Reworking an antibody Fv against the LOB domain of Arabidopsis LOB domain-containing protein 39

The starting design is an antibody Fv that sits across a mostly helical face of the LOB domain of LOB domain-containing protein 39 from Arabidopsis thaliana. Nobody has measured binding here, so every structure and outcome is a computed prediction.

Target sequence: MSCNGCRVLRKGCSETCILRPCLQWIESAESQGHATVFVAKFFGRAGLMSFISSVPELQRPALFQSLLFEACGRTVNPVNGAVGMLWTRNWHVCQAAVETVLRGGTL

Starting design: VH: QVQLQESGAGLVKPSETLSLTCGVAGGSIYLAIDSWIRQPPGKGLEWIGEIDFMGRTSYNPSLKSRVTISVDTSKSQFSLKLSSVTAADTAVYYCARIDYLSEPPEAFAYWGQGTLVTVSS VL: DIQMTQSPSILSASVGDRVTITCRASQSGNLIIAWYQQKPGKAPTLVIYDATNLYSGVPSRFSGTESGTEFTLTISSLQPDDFATYYCQQRRGFRLTFGQGTKLEIK

Structure prediction before any mutation:
């Protein structure tokens, strides 16, 4: 059965899927789909898959989480991004943006 | 537990390039911002610069012309190169980490043990 | 860049004393302040983050304050384990500097 990420991207998925492990830290199937659509929209589908495939399997969940935070941060604050929001005491805004995306909301 | 370990040559000749690597164990190179910090013997701490997983760097202006920090995500490592070294660059070199999901993002909770690099003929 | 002037450079004190170490920033702003303890031959360890928050596992006799451009680290009743060198650190945006350090010595 295709993982929730591959299903929302309308692509095939096998037991060797590199995207499925990236999503396991997200409890809800719906939120896994929401996160995947948002990240793929921001970086492009090819860009997302390139990022994931370029790192060891054990690191892929943390990479995806970093990409989600970066995409949210750059959407909310294009000048500072996620890391700049850390340094300007606005991390809570970035965290709230991530929660909004996970529940299917709009930024 | 995240563990950081510095490695590289402990002796570098004047005018050459100092090169160090920090290995990241027990955690991920992602969700973090990693720095190099040095301390000349008997003196204070000096921040050299930082890098994130996207390769974005920020450097101490006084060192910027001689410093390159890089990340190798496939090896979970980040590296320091400091060119044109002199005796003034003799110091203990630390790698340090801000882990912004599991630790207070405002400070370095994780430090390597440090490695002494001596610049001498 | 913001300079951090740490005082005193050397502080002599006895067990049981109340001691205060001060860092003053050259400019005001959204400064992220931390304090570190370092013992000879060891890496620094985090004491206070964000000017006033005690790091996990640090004894409650340590405290930090913030007033304008002046930041303090206070040890309410000095213990033998507290003799060390202390550094303040500031961050504003993508730039970071340390104070020059305070060596806390036994009197």
């Amino acid at each position: 059965m295709s993982c929730n990420g591959c299903r929302v991207l309308r692509k095939g998925c096998s037991e060797t899927c590199i995207l499925r492990p990236c999503l396991q830290w997200i409890e809800s199937a719906e939120s896994q789909g929401h996160a995947t659509v948002f990240v793929a929209k921001f970086f492009g589908r090819a860009g997302l898959m390139s990022f994931i495939s370029s790192v060891p399997e054990l690191q892929r969940p943390a990479l995806f989480q970093s990409l989600l935070f970066e995409a949210c941060g750059r959407t909310v604050n294009p000048v500072n991004g996620a890391v700049g929001m850390l340094w300007t005491r606005n991390w809570h805004v970035c965290q709230a943006a991530v929660e909004t995306v996970l529940r299917g909301g709009t930024l | 537990q995240v563990q950081l370990q510095e490695s590289g040559a402990g002796l570098v000749k004047p005018s050459e390039t100092l090169s160090l690597t920090c290995g990241v164990a027990g955690g991920s190179i992602y969700l973090a911002i990693d720095s190099w910090i040095r301390q000349p013997p008997g003196k204070g701490l000096e921040w050299i610069g930082e890098i994130d997983f996207m390769g974005r760097t920020s450097y101490n202006p006084s060192l910027k012309s001689r410093v390159t920090i890089s990340v190798d995500t496939s090896k979970s490592q980040f590296s320091l190169k400091l060119s044109s070294v002199t005796a003034a660059d003799t110091a203990v070199y630390y790698c340090a980490r801000i882990d912004y999901l599991s630790e207070p993002p405002e400070a370095f909770a994780y430090w390597g043990q440090g490695t002494l690099v001596t610049v001498s003929s | 860049d913001i300079q951090m002037t740490q005082s005193p450079s050397i502080l002599s004190a006895s067990v049981g004393d109340r001691v205060t170490i001060t860092c003053r920033a050259s400019q005001s702003g959204n400064l992220i302040i931390a304090w570190y303890q370092q013992k000879p031959g060891k890496a620094p360890t985090l004491v206070i983050y964000d000017a006033t928050n005690l790091y996990s596992g640090v004894p409650s006799r340590f405290s930090g304050t913030e007033s304008g451009t002046e930041f303090t680290l206070t040890i309410s009743s000095l213990q033998p384990d507290d003799f060390a060198t202390y550094y303040c650190q500031q961050r504003r945006g993508f730039r970071l500097t340390f104070g020059q350090g305070t060596k806390l010595e036994i009197k």

H: and L: mark the binder's heavy and light chains, numbered sequentially rather than by an antibody scheme. Residues without a prefix belong to the target.

In CDR-H1, H:Y30 and H:L31 cover the stretch from V55 to S66, while CDR-H2 reaches F51, L63, S66, L67 and E70. CDR-H3 lies against Q65, F69, L86 and W91. Both chains close around W87, using H:I33, H:I98, L:I32, L:R91 and L:F94, and L:D50 forms a salt bridge with nearby R89. Each round mutates the reference, meaning the best design so far.

1. H:M54V shortens a CDR-H2 methionine that rests on F51. On a quick pass, the prediction is that it probably hurts binding, so methionine stays. Valine contacts E70 instead of F51, and H:L31 loses its hold on S66, although H:Y30 picks up a backbone hydrogen bond there. A short, branched side chain may lack the reach this spot needs.

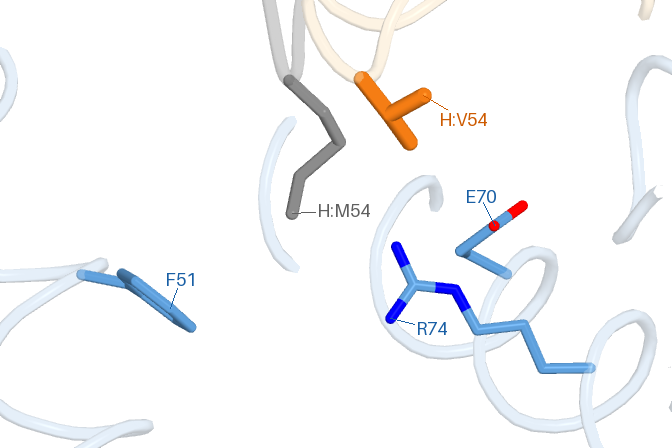
H:M54V with F51, E70 and R74, showing the old side chain in gray, the new one in orange and target residues in blue. These views use one predicted model apiece and draw its polar contacts as dashes; the text follows the consensus of the predictions, so the two can differ.

2. H:R56Y replaces a CDR-H2 arginine that forms a salt bridge with E70 but sits near the like-charged R74. If this mutation is made, the binder is predicted to bind about equally well, and the reference stands. Tyrosine only grazes both residues, so losing an attraction and a repulsion together may roughly cancel out.

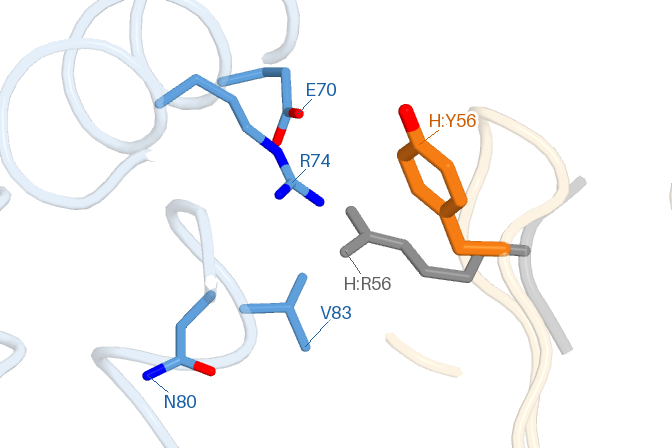
H:R56Y with E70, R74, N80 and V83.

3. H:S28V, H:I33F and L:R91W go in together. In CDR-H1, H:S28 skims Q59 and A62 and H:I33 lies against V83 and W87, while L:R91 in CDR-L3 also meets W87. Swap these in and the design ends up a far weaker binder in the model, so all are dropped. The pose shifts, with H:Y30 sliding from V55, Q59 and A62 to L67, E70 and R74. L:W91 contacts V83 and W87, but H:F33 hardly reaches V83 and H:V28 only brushes V55 and Q59. Two added rings may crowd the space around W87, though no single mutation can be blamed.

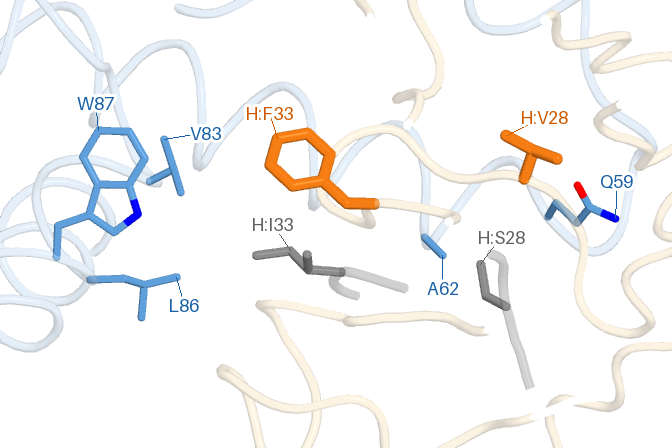
H:I33F and H:S28V with Q59, A62, V83, L86 and W87.

4. H:Y30W enlarges the CDR-H1 ring that covers V55, Q59, A62 and L63. With it installed, the design is predicted to be a roughly equivalent binder, and it is not kept. Tryptophan covers the same patch and hydrogen bonds to Q59. Its backbone also bonds to S66, but H:L31 loses its own bond there, so the gains may be offset.

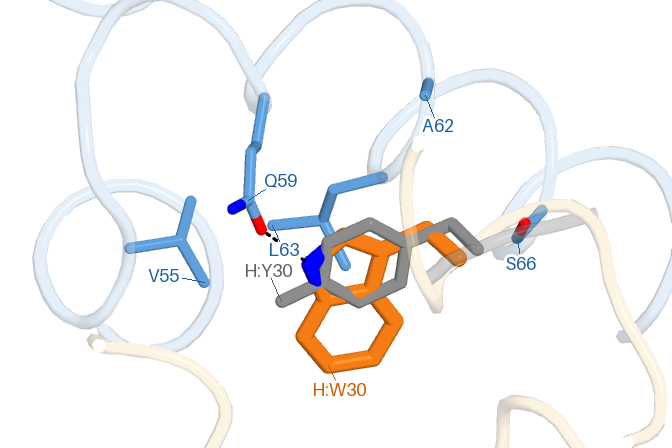
H:Y30W with V55, Q59, A62, L63 and S66.

5. H:Y30H puts a smaller, polar ring on that same patch. Given this mutation, the variant is expected to about equal the reference in binding, so tyrosine remains. Histidine makes the same contacts as tryptophan, again with H:L31 letting go of S66. The site seems tolerant of ring size, and a hydrogen bond to Q59 brings no evident net benefit.

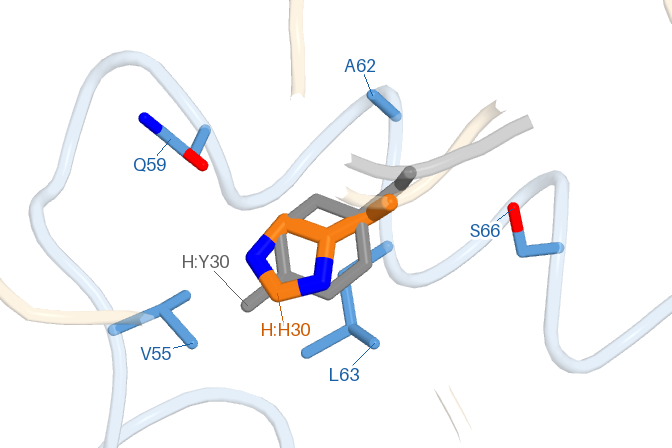
H:Y30H with V55, Q59, A62, L63 and S66.

6. L:R91L changes only the CDR-L3 arginine lying against W87. Following this mutation, the modelled complex shows impaired binding, and arginine stays. Leucine still touches W87, and some polar contacts even appear elsewhere, so the contacts do not explain the drop. One possibility is that arginine's length or positive charge suits the electron-rich indole ring better.

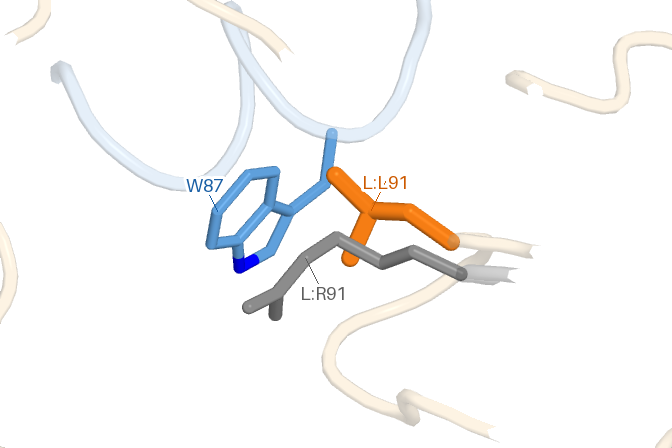
L:R91L with W87.

7. L:G93E adds an acidic side chain to a CDR-L3 glycine that only grazes W87. At a glance, it seems binding-neutral in the prediction and is not carried forward. Glutamate merely brushes W87 and T88, and probably remains mostly in solvent. Elsewhere, E70 trades its salt bridge with H:R56 for packing with H:F53 and H:M54.

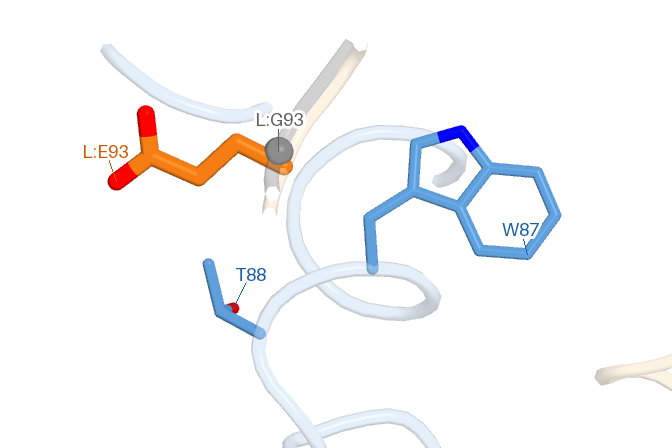
L:G93E with W87 and T88.

8. H:P105R replaces a CDR-H3 proline that sits against L86. If it is made, the binder is predicted to bind the target better, and this becomes the reference. Arginine keeps L86 and also reaches W91, while H:R56 no longer sits close to R74. The added reach is a plausible cause, since arginine offers both a long aliphatic stem and a charged tip that can pair well with tryptophan.

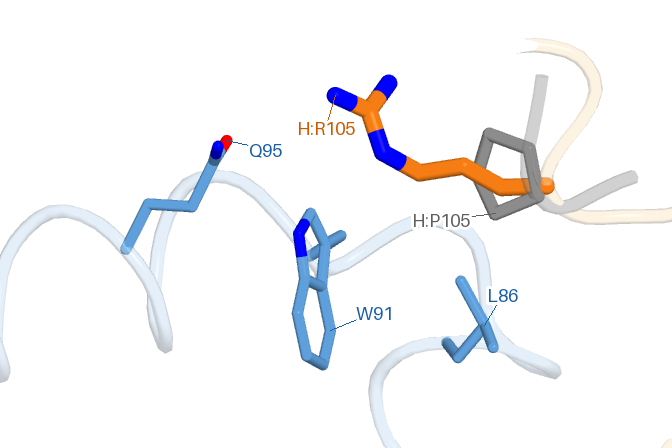
H:P105R with L86, W91 and Q95.

9. L:G93V returns to the glycine at the edge of W87. Swap in valine and the design ends up a weaker predicted binder, so glycine stays. Valine makes only glancing contact with N80, W87 and T88, and H:R56 is again near R74. Since glutamate is tolerated, the trouble may be branching next to the backbone, which restricts loop shape.

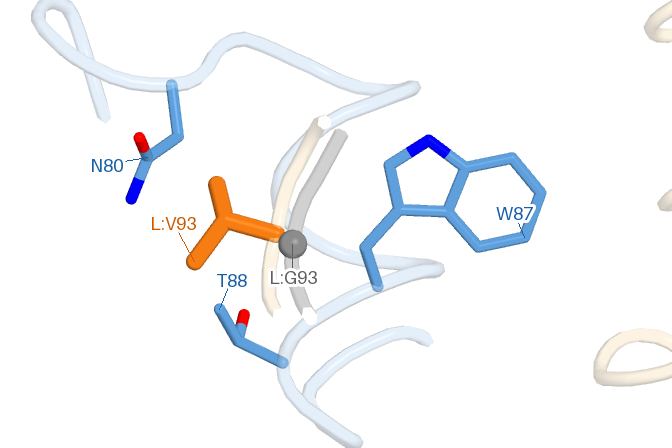
L:G93V with N80, W87 and T88.

10. H:Y30F removes the hydroxyl from a tyrosine that, in the current reference, touches A62, L63 and S66. With it installed, the design is predicted to be a slightly superior binder and takes over as the reference. Phenylalanine keeps those contacts and regains V55 and Q59. Tyrosine, tryptophan and histidine all carry polar groups, so this largely nonpolar patch may mildly prefer a plain ring.

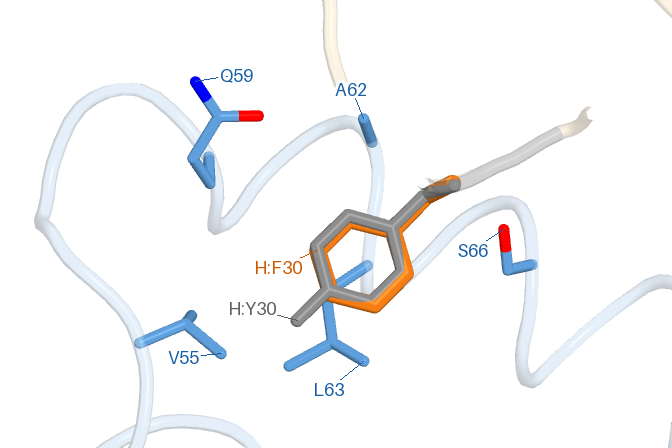
H:Y30F with V55, Q59, A62, L63 and S66.

11. L:L31M alters a CDR-L1 residue whose backbone hydrogen bonds to R89. Given this mutation, binding is expected to roughly match the reference, which stays as it is. Methionine makes the same bond, as seems reasonable for a contact that does not involve the side chain.

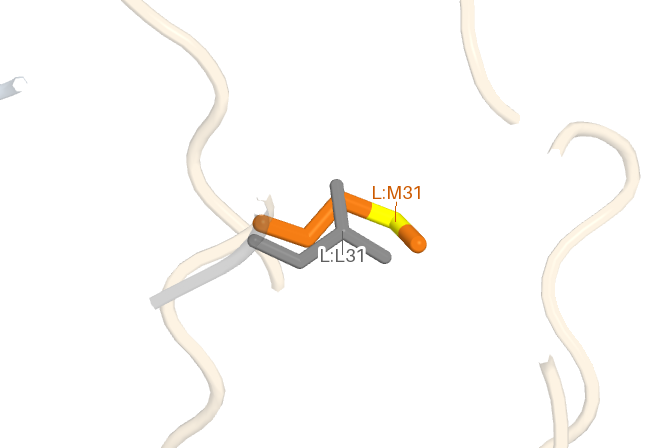
L:L31M, with no target residue near enough to be drawn.

12. H:I33V, H:Y100I and L:R92V come as a set. H:I33 contacts V83 and W87, H:Y100 in CDR-H3 lies on L86 and W91, and L:R92 in CDR-L3 has no consistent target contact. Following these mutations, the complex shows improved computed binding, and all three enter the reference. H:V33 keeps both partners, H:I100 gives up L86 but holds W91 and adds a backbone hydrogen bond to it, and L:V92 stays off the target. Nearby, H:D52 and H:F53 settle onto V83. Smaller side chains may let the loops seat more closely, but the credit cannot be divided.

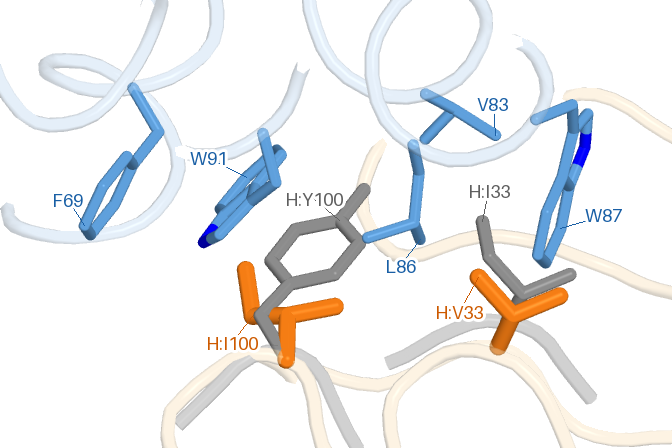
H:Y100I and H:I33V with F69, V83, L86, W87 and W91.

13. H:L31Y replaces the CDR-H1 leucine that fits against A62, Q65 and S66 and makes a backbone hydrogen bond to S66. A quick look at the prediction says it hurts binding badly, so leucine stays. Tyrosine retains only A62, H:F30 loses A62, and H:D52 and H:F53 come off V83. The rigid ring is probably too bulky to lie along this helix without displacing its neighbours.

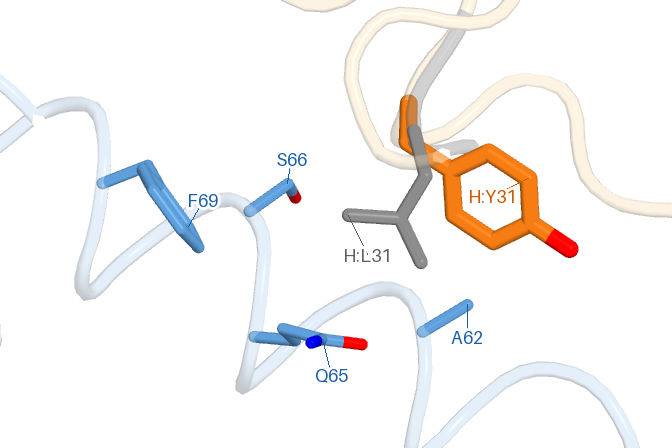
H:L31Y with A62, Q65, S66 and F69.

14. H:F53L trims a CDR-H2 ring that now rests on S66 and V83. If it is made, the binder is expected to bind slightly worse, and phenylalanine is retained. Leucine touches the same residues and H:R56 regains its salt bridge with E70, but H:I100 loses its hydrogen bond to W91. The local contacts show no clear cause, though leucine may fill the space less fully.

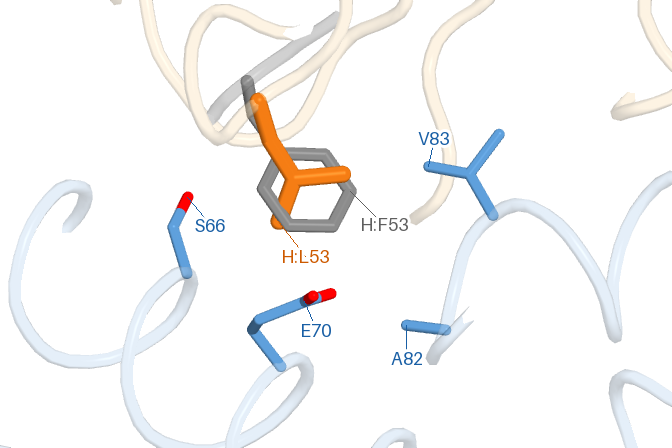
H:F53L with S66, E70, A82 and V83.

15. H:R105I, L:D50Y and L:R91V replace three charged residues. H:R105 lies on L86 and W91, L:D50 in CDR-L2 forms the salt bridge with R89, and L:R91 contacts W87. Swap these in and the design ends up a weaker binder in the model, so none is kept. H:I105 has no stable contact, L:Y50 only skims R89, and L:V91 still meets W87. The lost reach and salt bridge could both matter, and round 6 makes L:R91V a suspect too.

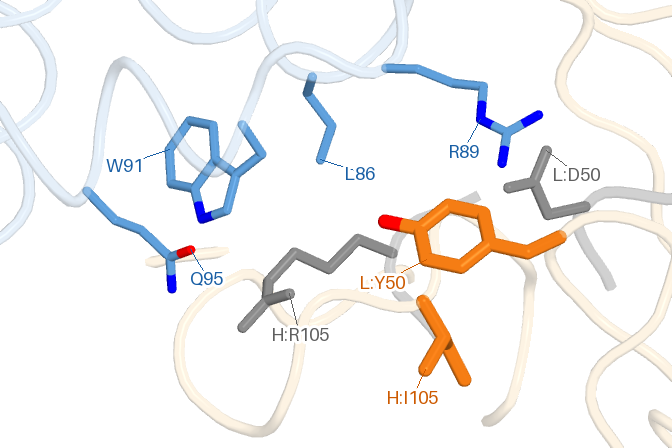
H:R105I and L:D50Y with L86, R89, W91 and Q95.

16. H:E106Y and H:A109Q in CDR-H3 arrive with the reversion L:V92R. None of the outgoing residues touches the target consistently. With these installed, the design is predicted to be about equivalent, and the reference holds. H:Y106 gains contact with L86 and R89, while the other two remain clear of the target. L:D50 loses its packing against R89, which may offset the gain. The result hints that L:V92 is not essential to round 12, but the accompanying mutations leave that open.

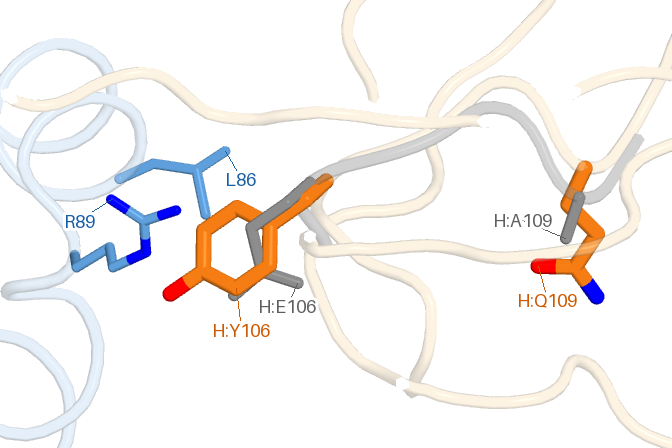
H:E106Y and H:A109Q with L86 and R89.

The best design overall is the one from round 12, carrying H:Y30F, H:I33V, H:Y100I, H:P105R and L:R92V. It is predicted to bind far better than the start, and its interface is modelled with confidence.

Final design: VH: QVQLQESGAGLVKPSETLSLTCGVAGGSIFLAVDSWIRQPPGKGLEWIGEIDFMGRTSYNPSLKSRVTISVDTSKSQFSLKLSSVTAADTAVYYCARIDILSEPREAFAYWGQGTLVTVSS VL: DIQMTQSPSILSASVGDRVTITCRASQSGNLIIAWYQQKPGKAPTLVIYDATNLYSGVPSRFSGTESGTEFTLTISSLQPDDFATYYCQQRVGFRLTFGQGTKLEIK

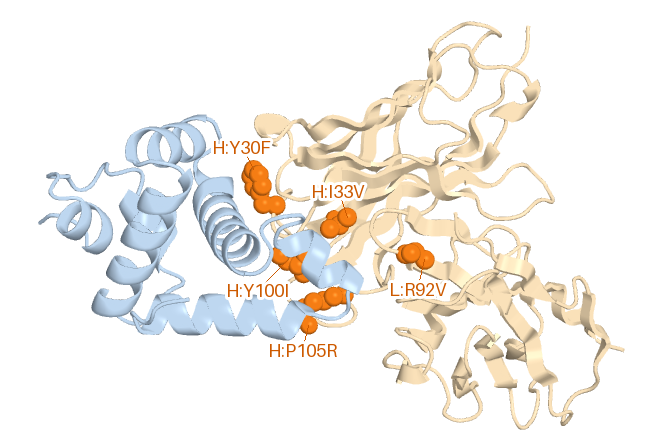
The whole final complex, with the target in pale blue, the binder in pale orange and side chains that differ from the start as orange spheres.

So what does this target want? Along V55 to S66, the predictions favor a ring at H:30, with phenylalanine slightly ahead, and leucine at H:31, where the backbone bonds to S66. In CDR-H2, they lean slightly toward phenylalanine over leucine at H:53 and probably toward methionine over valine at H:54.

From V83 to W91, they favor compact aliphatic residues at H:33 and H:100, though these are only tested as part of a set. They also favor an arginine beside each target tryptophan: L:R91 at W87 and H:R105 at W91. H:I98, L:I32 and L:F94 complete the enclosure of W87 but are untested, and the salt bridge from L:D50 to R89 looks worth preserving.

The predictions argue against a bulky ring at H:31, valine at L:93, replacing L:R91, and putting large aromatics at H:33 and L:91 together. Extra contacts alone are a poor guide, because several variants gain them with no rise in predicted binding.